# Editing a nanobody against a Selenomonas single-stranded DNA-binding protein

The target is a single-stranded DNA-binding protein from Selenomonas.

Target sequence: MNIWSGSGRLTKEPEVRYTKAGTCVCRLNIAVDDGYGEKKQTYFLPVTVWDKFGEVCSRSLVKGQKVTIAGKIAQHSYEKDGMKRSAIEIIAREVEFGEKPKGYTGSMDDDGREIPGHIVSDDDIPF

Starting nanobody: QVQLQESGGGLVQAGGSLRLSCAASGQTDSIYEMGWFRQAPGKEREFVALINWYTDRTYYADSVQGRFTISRDNAETTVYLQMNSLKPEDTAVYYCAALAFDPDNFDGDFNYWGQGTQVTVSS

Structure prediction before any mutation:
């Protein structure tokens, strides 16, 4: 059983790429708070969202926006500078879109869908 | 570092079948997608088929849809390409390719390639 779920806020805009086969991959970078007071820790976790839902995330989410994610942990081995290393990421199965950051100025398109916007000032972003 | 090794190529008559295999070794836990590209003489390399390791979705070029089937073996990090109803136009070098995690780059380009295996379909 490999399950991860958590809530956090995007630390930057979603990154989206299309493979040569045309599949969509979207990277979300989130800050996840754990604990409270002086013992609060913030974890910075990369999240990968594949295919059509990845494309939706890339168009709909903005820096500072809250998300709730359910998925799995993937651990990747790689070599850099002759040394073996590892990294983790969350492979999302579900992403629930939460509140947008203060100062968000996005608008709707002709179909009533929200047109992606940007943060008016970085000083207004809690991250 | 991921290494890819193709096998199963050869000569076959039109209408026949071949099964290609590609075994991955090395840091195979980094693989997101594996699949096949092909290159005929004097032509650019073209996409054939692929499978995503996390969604299990398969994707095919229009020219092979319905004739080729990609599948995988989870235990051995191996993909297979079953090629049926082969045509002379399918003659090419078939390359296994993988899209794998890269800590320095998020560009979506396939970053590991096999040496290729020749498939020749005679009339």
């Amino acid at each position: 059983m490999n399950i991860w779920s958590g809530s956090g806020r995007l630390t930057k805009e979603p990154e989206v790429r299309y493979t040569k086969a045309g599949t969509c991959v979207c990277r979300l970078n989130i800050a996840v708070d754990d604990g409270y007071g002086e013992k609060k820790q913030t974890y910075f976790l990369p999240v990968t969202v594949w295919d059509k839902f990845g494309e939706v995330c890339s168009r709909s989410l903005v820096k500072g926006q809250k998300v709730t994610i359910a998925g799995k942990i993937a651990q990747h081995s790689y070599e850099k500078d002759g040394m073996k290393r590892s990294a983790i990421e969350i492979i999302a199965r579900e992403v629930e879109f939460g509140e947008k950051p203060k100062g968000y100025t996005g608008s709707m398109d002709d179909d009533g869908r929200e047109i992606p916007g940007h943060i008016v000032s970085d000083d207004d972003i809690p991250f | 570092q991921v290494q890819l090794q193709e096998s199963g190529g050869g000569l076959v008559q039109a209408g026949g079948s071949l099964r290609l295999s590609c075994a991955a070794s090395g840091q195979t836990d980094s693989i997101y997608e594996m699949g096949w590209f092909r290159q005929a003489p004097g032509k650019e390399r073209e996409f054939v088929a692929l499978i995503n390791w996390y969604t299990d979705r398969t994707y095919y070029a229009d020219s092979v849809q319905g004739r080729f089937t990609i599948s995988r073996d989870n235990a051995e990090t191996t993909v297979y390409l079953q090629m049926n109803s082969l045509k002379p136009e399918d003659t090419a070098v078939y390359y296994c390719a993988a899209l794998a995690f890269d800590p320095d780059n998020f560009d979506g380009d396939f970053n590991y390639w096999g040496q290729g295996t020749q498939v020749t379909v005679s009339s």

All structures and binding effects here are computed rather than measured, so they may be mistaken.

## CDR3 near the target's R17, and CDR2 near its tail

The first design carries F106Y in CDR3 (residues are numbered sequentially along each chain, not by an antibody scheme). In the starting nanobody, our parent, F106 lies against the target's E15, R17, V25, C26 and R27, and makes a backbone hydrogen bond to R17. The F106Y variant is predicted to bind far more weakly than the parent. It has no reliable modelled placement, so there are no new contacts to read. Tyrosine adds only a hydroxyl, which suggests that this site lacks room for it or a partner to bond with it.

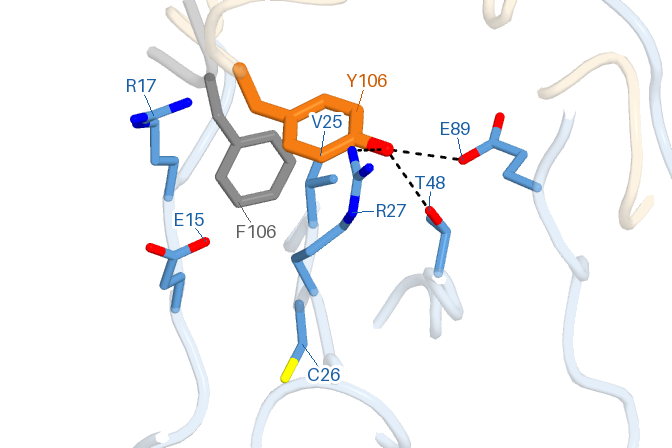
F106Y among target residues E15, R17, V25, C26 and R27, with the old side chain gray, the new one orange and the target's residues blue. Dashes in these pictures mark polar contacts in a single prediction; some don't hold up in repeat predictions, and the text doesn't count them.

Next comes D107S+G108A, just along the same loop. D107 only grazes the target's R17 and Y18, and G108 is in similarly faint contact with R17 through K20. This pair is predicted to improve affinity for the target. S107 makes no lasting contact, but A108 settles against R17, Y18 and T19, and the binder's R57 gains contact with the target's D123. Alanine's methyl group may fill a small gap and stiffen the loop, though removing the aspartate could matter too, and neither edit is tested alone. Both carry forward into the new parent.

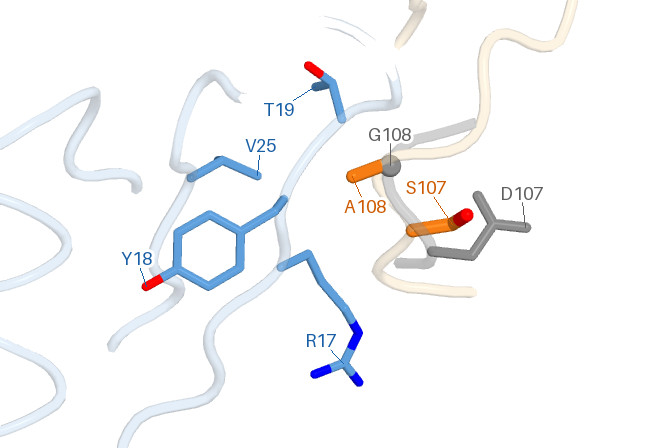
D107S+G108A beside target residues R17, Y18, T19 and V25.

R57K changes CDR2. In this parent, R57 reaches the target's acidic tail, lying along D123 and D124 with a hydrogen bond to the D123 backbone and a salt bridge to D124. The edit makes predicted binding weaker. K57 leaves the tail and forms a salt bridge with the target's D51 instead. Charge alone seems insufficient here: arginine's flat guanidinium group can bond in several directions over a broader surface than lysine's amine. The parent keeps R57.

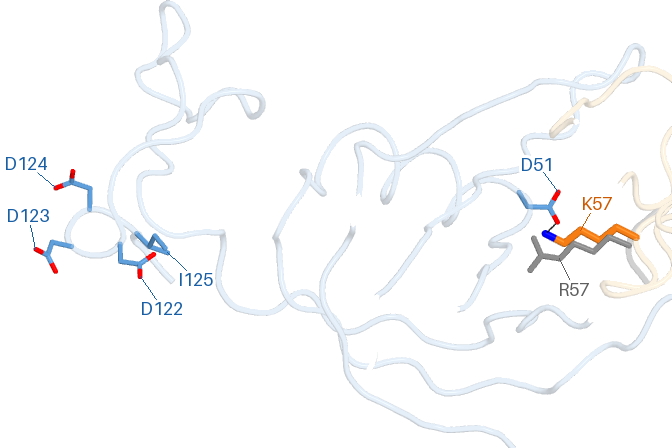
R57K with target residues D51, D122, D123 and D124.

F106Y+A108L returns to CDR3, where F106 covers the target's E15, R17 and V25 through R27, and A108 touches R17, Y18 and T19. For this binder, the combination is expected to hinder binding severely. No trustworthy complex emerges. F106Y had the same effect alone in the starting nanobody, so it could account for the whole loss. Leucine may be too large for position 108, but this design cannot tell us. Both edits are dropped.

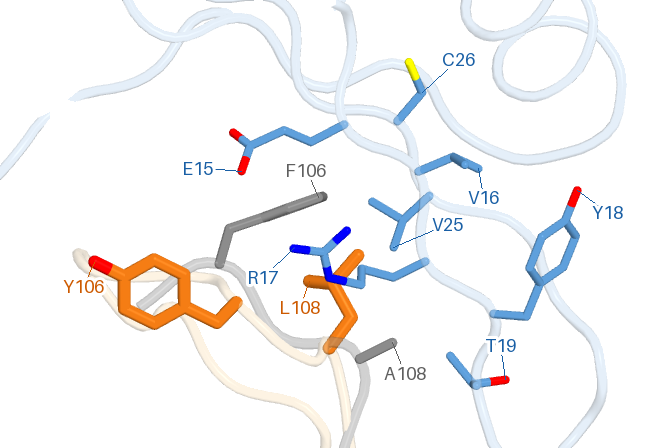
F106Y+A108L laid onto the parent's pose, with target residues E15, R17, Y18, T19 and V25.

## Around the target's W50 and D51

Y32K replaces a CDR1 tyrosine that rests against the target's W50 and E89 and hydrogen-bonds to E89. When you put it into the binder, predicted affinity falls. K32 forms a salt bridge with E89, but it gives up W50 and brings its positive charge close to the target's R27. Elsewhere, the binder's Y54 gains contacts with W50, K72 and H76, while its Q27 loses S77 and its E33 loses a hydrogen bond to T23. The salt bridge probably cannot pay for the missing ring and the nearby like charge, and Y32 stays.

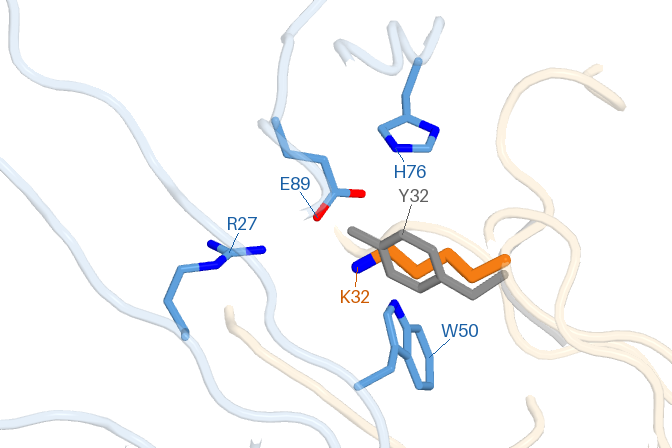
Y32K with target residues R27, W50, H76 and E89.

N52W puts the largest side chain at a CDR2 position where asparagine only brushes the target's W50. This variant is expected to bind much more weakly than the parent. Its position on the target becomes uncertain, leaving no contacts to explain why. A plausible reading is that a light contact does not imply empty space, and that an indole crowds W50 or the neighbouring binder residues. The edit is discarded.

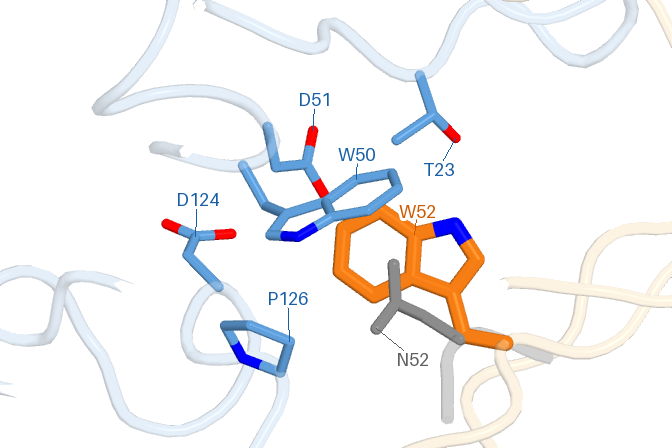
N52W near target residues T23, W50 and D51.

Y54D alters the CDR2 tyrosine that lies across the target's K72, A74 and I91. The prediction is that it sharply weakens affinity. The model yields no dependable binding arrangement. Although aspartate could in principle pair with K72, this patch is largely nonpolar, made of an alanine, an isoleucine and the lysine's hydrocarbon stem. A short, charged side chain would likely cover it poorly and be costly to strip of water. Y54 remains.

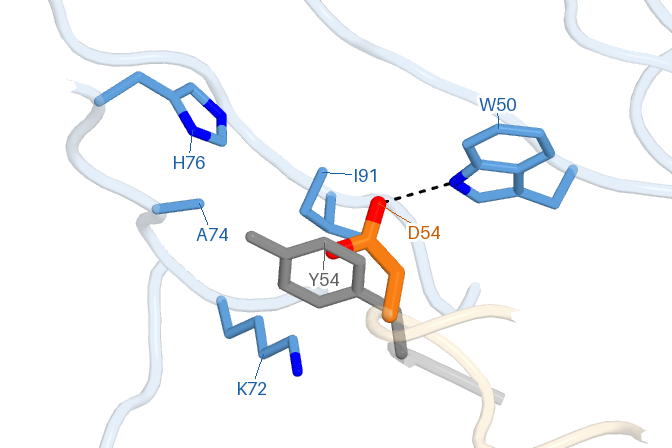
Y54D with target residues K72, A74, H76 and I91.

Y59F removes a single hydroxyl from CDR2. The parent's Y59 leans on the target's T23 and hydrogen-bonds to D51. This edit makes computed binding far weaker. F59 still touches T23, but the bond to D51 is gone, as is the contact between the binder's R57 and the target's D123. Because the ring keeps its neighbour, the hydroxyl's bond to D51 is the likeliest source of the difference. The parent retains Y59.

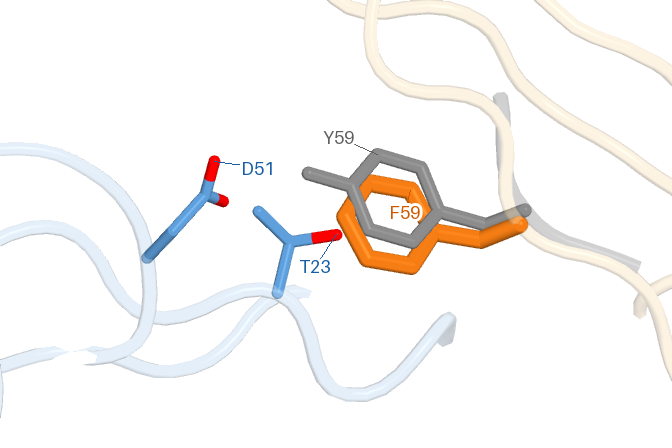
Y59F with target residues T23 and D51.

## The target's H76 strand and the surrounding sites

F101L changes the CDR3 residue that nestles against the target's H76, Y78 and A87. For this binder, it is predicted to hinder binding greatly. The variant cannot be placed on the target with any certainty. Leucine is just as nonpolar, so shape is the probable issue: a flat ring may span H76 and Y78 in a way that a shorter, branched side chain cannot. The edit is not kept.

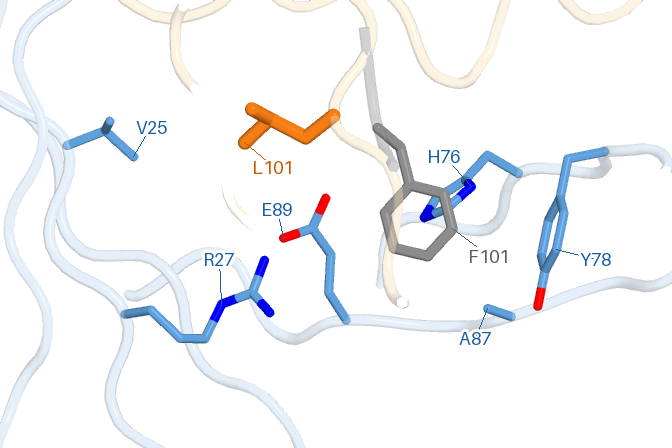
F101L with target residues H76, Y78, A87 and E89.

D29G+R57D edits two loops at once. In CDR1, D29 lies along the target's H76 and S77, with a backbone hydrogen bond to H76 and further bonds to both the backbone and side chain of S77. In CDR2, R57 holds D123 and D124. When you put this pair into the binder, predicted affinity falls steeply. No credible complex is found. Glycine removes the side chain that bonds to S77, while D57 would face acidic residues with a negative charge. Either could be responsible, and both are left behind.

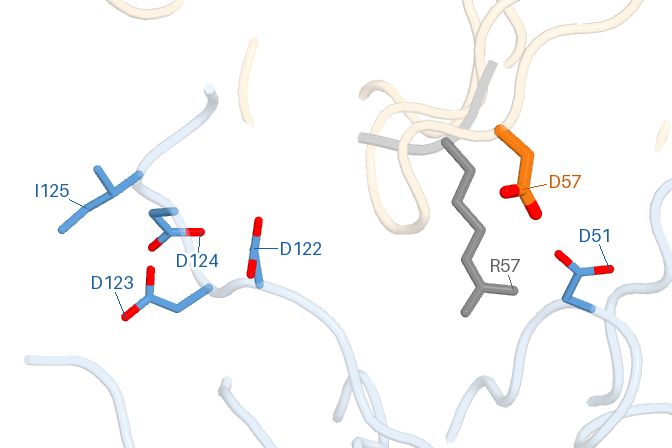
The R57D edit with target residues D51, D122, D123 and D124.

Y32L tries a nonpolar side chain in place of the tyrosine that touches the target's W50 and hydrogen-bonds to E89. The variant is predicted to show weaker binding than the parent. L32 keeps W50 but loses E89. The binder's Y54 gains hydrogen bonds to K72 and H76, its D104 moves against K80, and its R57 lets go of D123. Lysine at position 32 kept only E89 and leucine keeps only W50, so tyrosine probably does better by serving both. It stays in the parent.

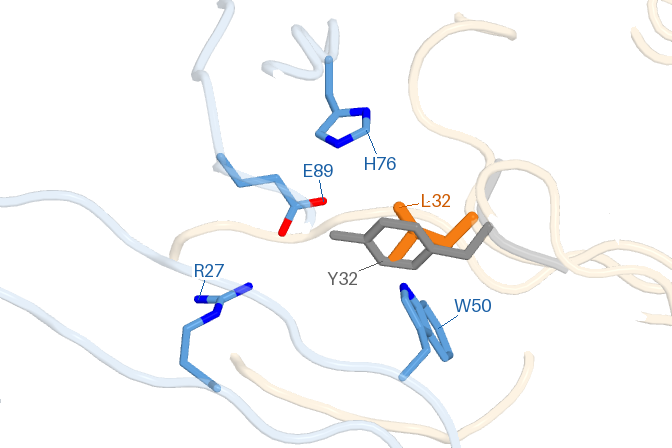
Y32L with target residues R27, W50, H76 and E89.

F101Y adds a hydroxyl to the ring that sits against the target's H76, Y78 and A87. This edit is predicted to improve affinity for the target. Y101 keeps the same neighbours, while the binder's Y32 gains contact with H76 and its R57 loses D123. No hydrogen bond from the new hydroxyl appears, so the contacts do not fully explain the gain. Tyrosine preserves the ring that leucine lacked and may tighten the aromatic cluster around H76. F101Y joins D107S+G108A in the new parent.

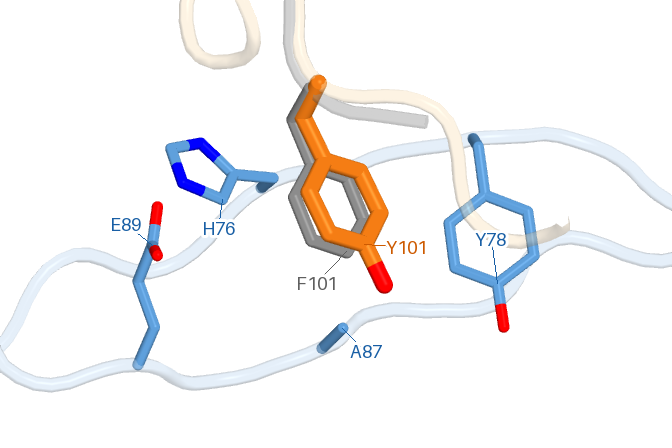
F101Y with target residues H76, Y78, A87 and E89.

S30K lengthens a CDR1 side chain that only skims the target's H76 and S77. It makes predicted binding weaker. K30 does reach H76, but the binder's Y32 loses its own contact there, and its Q27 loses S77. The long lysine may unsettle the loop, trading existing contacts for a less useful one. S30 is retained.

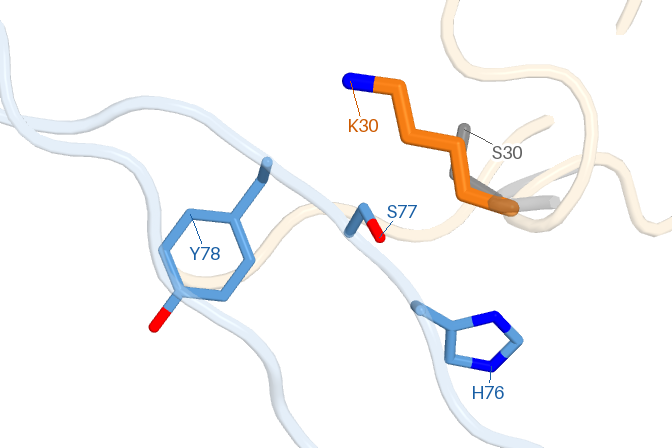
S30K with target residues H76, S77 and Y78.

D29Y swaps in an aromatic residue for the aspartate that hydrogen-bonds with the target's H76 and S77. For this binder, it is expected to hinder binding badly. Y29 makes only glancing contact with Q75 and H76, and the hydrogen bonds disappear, although the binder's S30 moves against H76. This strand seems to need a short, polar partner that can come close to its backbone. That would also fit the earlier design containing D29G. The parent keeps D29.

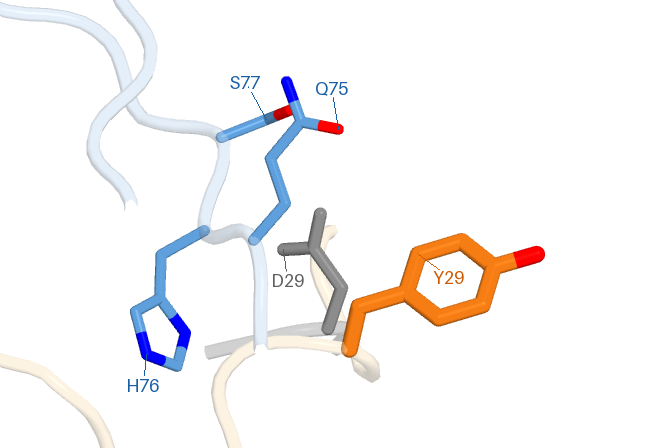
D29Y with target residues Q75, H76 and S77.

## Between the target's T23 and W50

E33L replaces a CDR1 glutamate that hydrogen-bonds to the target's T23 and touches W50. When you put it into the binder, predicted affinity rises. L33 gives up the hydrogen bond but fits against both T23 and W50. The binder's Y54 also gains a backbone hydrogen bond to K72 and contact with H76, and its Y59 now rests against D51. Leucine probably suits the indole and the threonine's methyl group better than a partly buried charge does. The edit is carried forward.

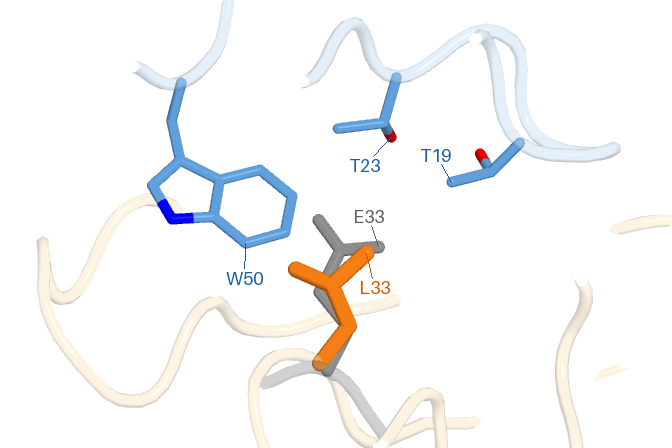
E33L with target residues T19, T23 and W50.

## What this target wants from a binder

The best design overall carries E33L+F101Y+D107S+G108A. It is predicted to bind far better than the starting nanobody, with a confidently modelled interface.

Final nanobody: QVQLQESGGGLVQAGGSLRLSCAASGQTDSIYLMGWFRQAPGKEREFVALINWYTDRTYYADSVQGRFTISRDNAETTVYLQMNSLKPEDTAVYYCAALAYDPDNFSADFNYWGQGTQVTVSS

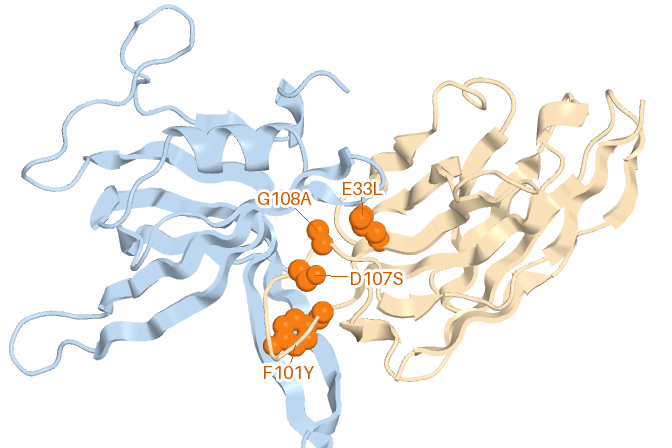
The whole final complex, with the target pale blue, the binder pale orange and the side chains that differ from the start as orange spheres.

The predictions favor aromatic rings at the binder's main contact sites. These are phenylalanine at 106 against the target's E15, R17 and V25 through R27, tyrosine at 101 against H76, Y78 and A87, and tyrosine at 54 over A74 and I91. Around the target's W50, they favor nonpolar leucine at 33 and a tyrosine at 32 that also bonds to E89.

The favored polar anchors are the binder's D29 against the target's H76 and S77, and the hydroxyl of its Y59 against D51. Arginine is preferred to lysine at 57, although its partner shifts between the acidic tail and D51, where it ends up. Serine at 107 and alanine at 108 are favored as a pair, with the alanine next to the target's R17 through T19.

The predictions argue against replacing the rings at 32, 54 and 101 with the non-aromatic residues tried, and against bulky side chains at 29, 30 and 52. They also warn against treating phenylalanine and tyrosine as interchangeable: the hydroxyl is favored at 59 and 101, but strongly disfavored at 106.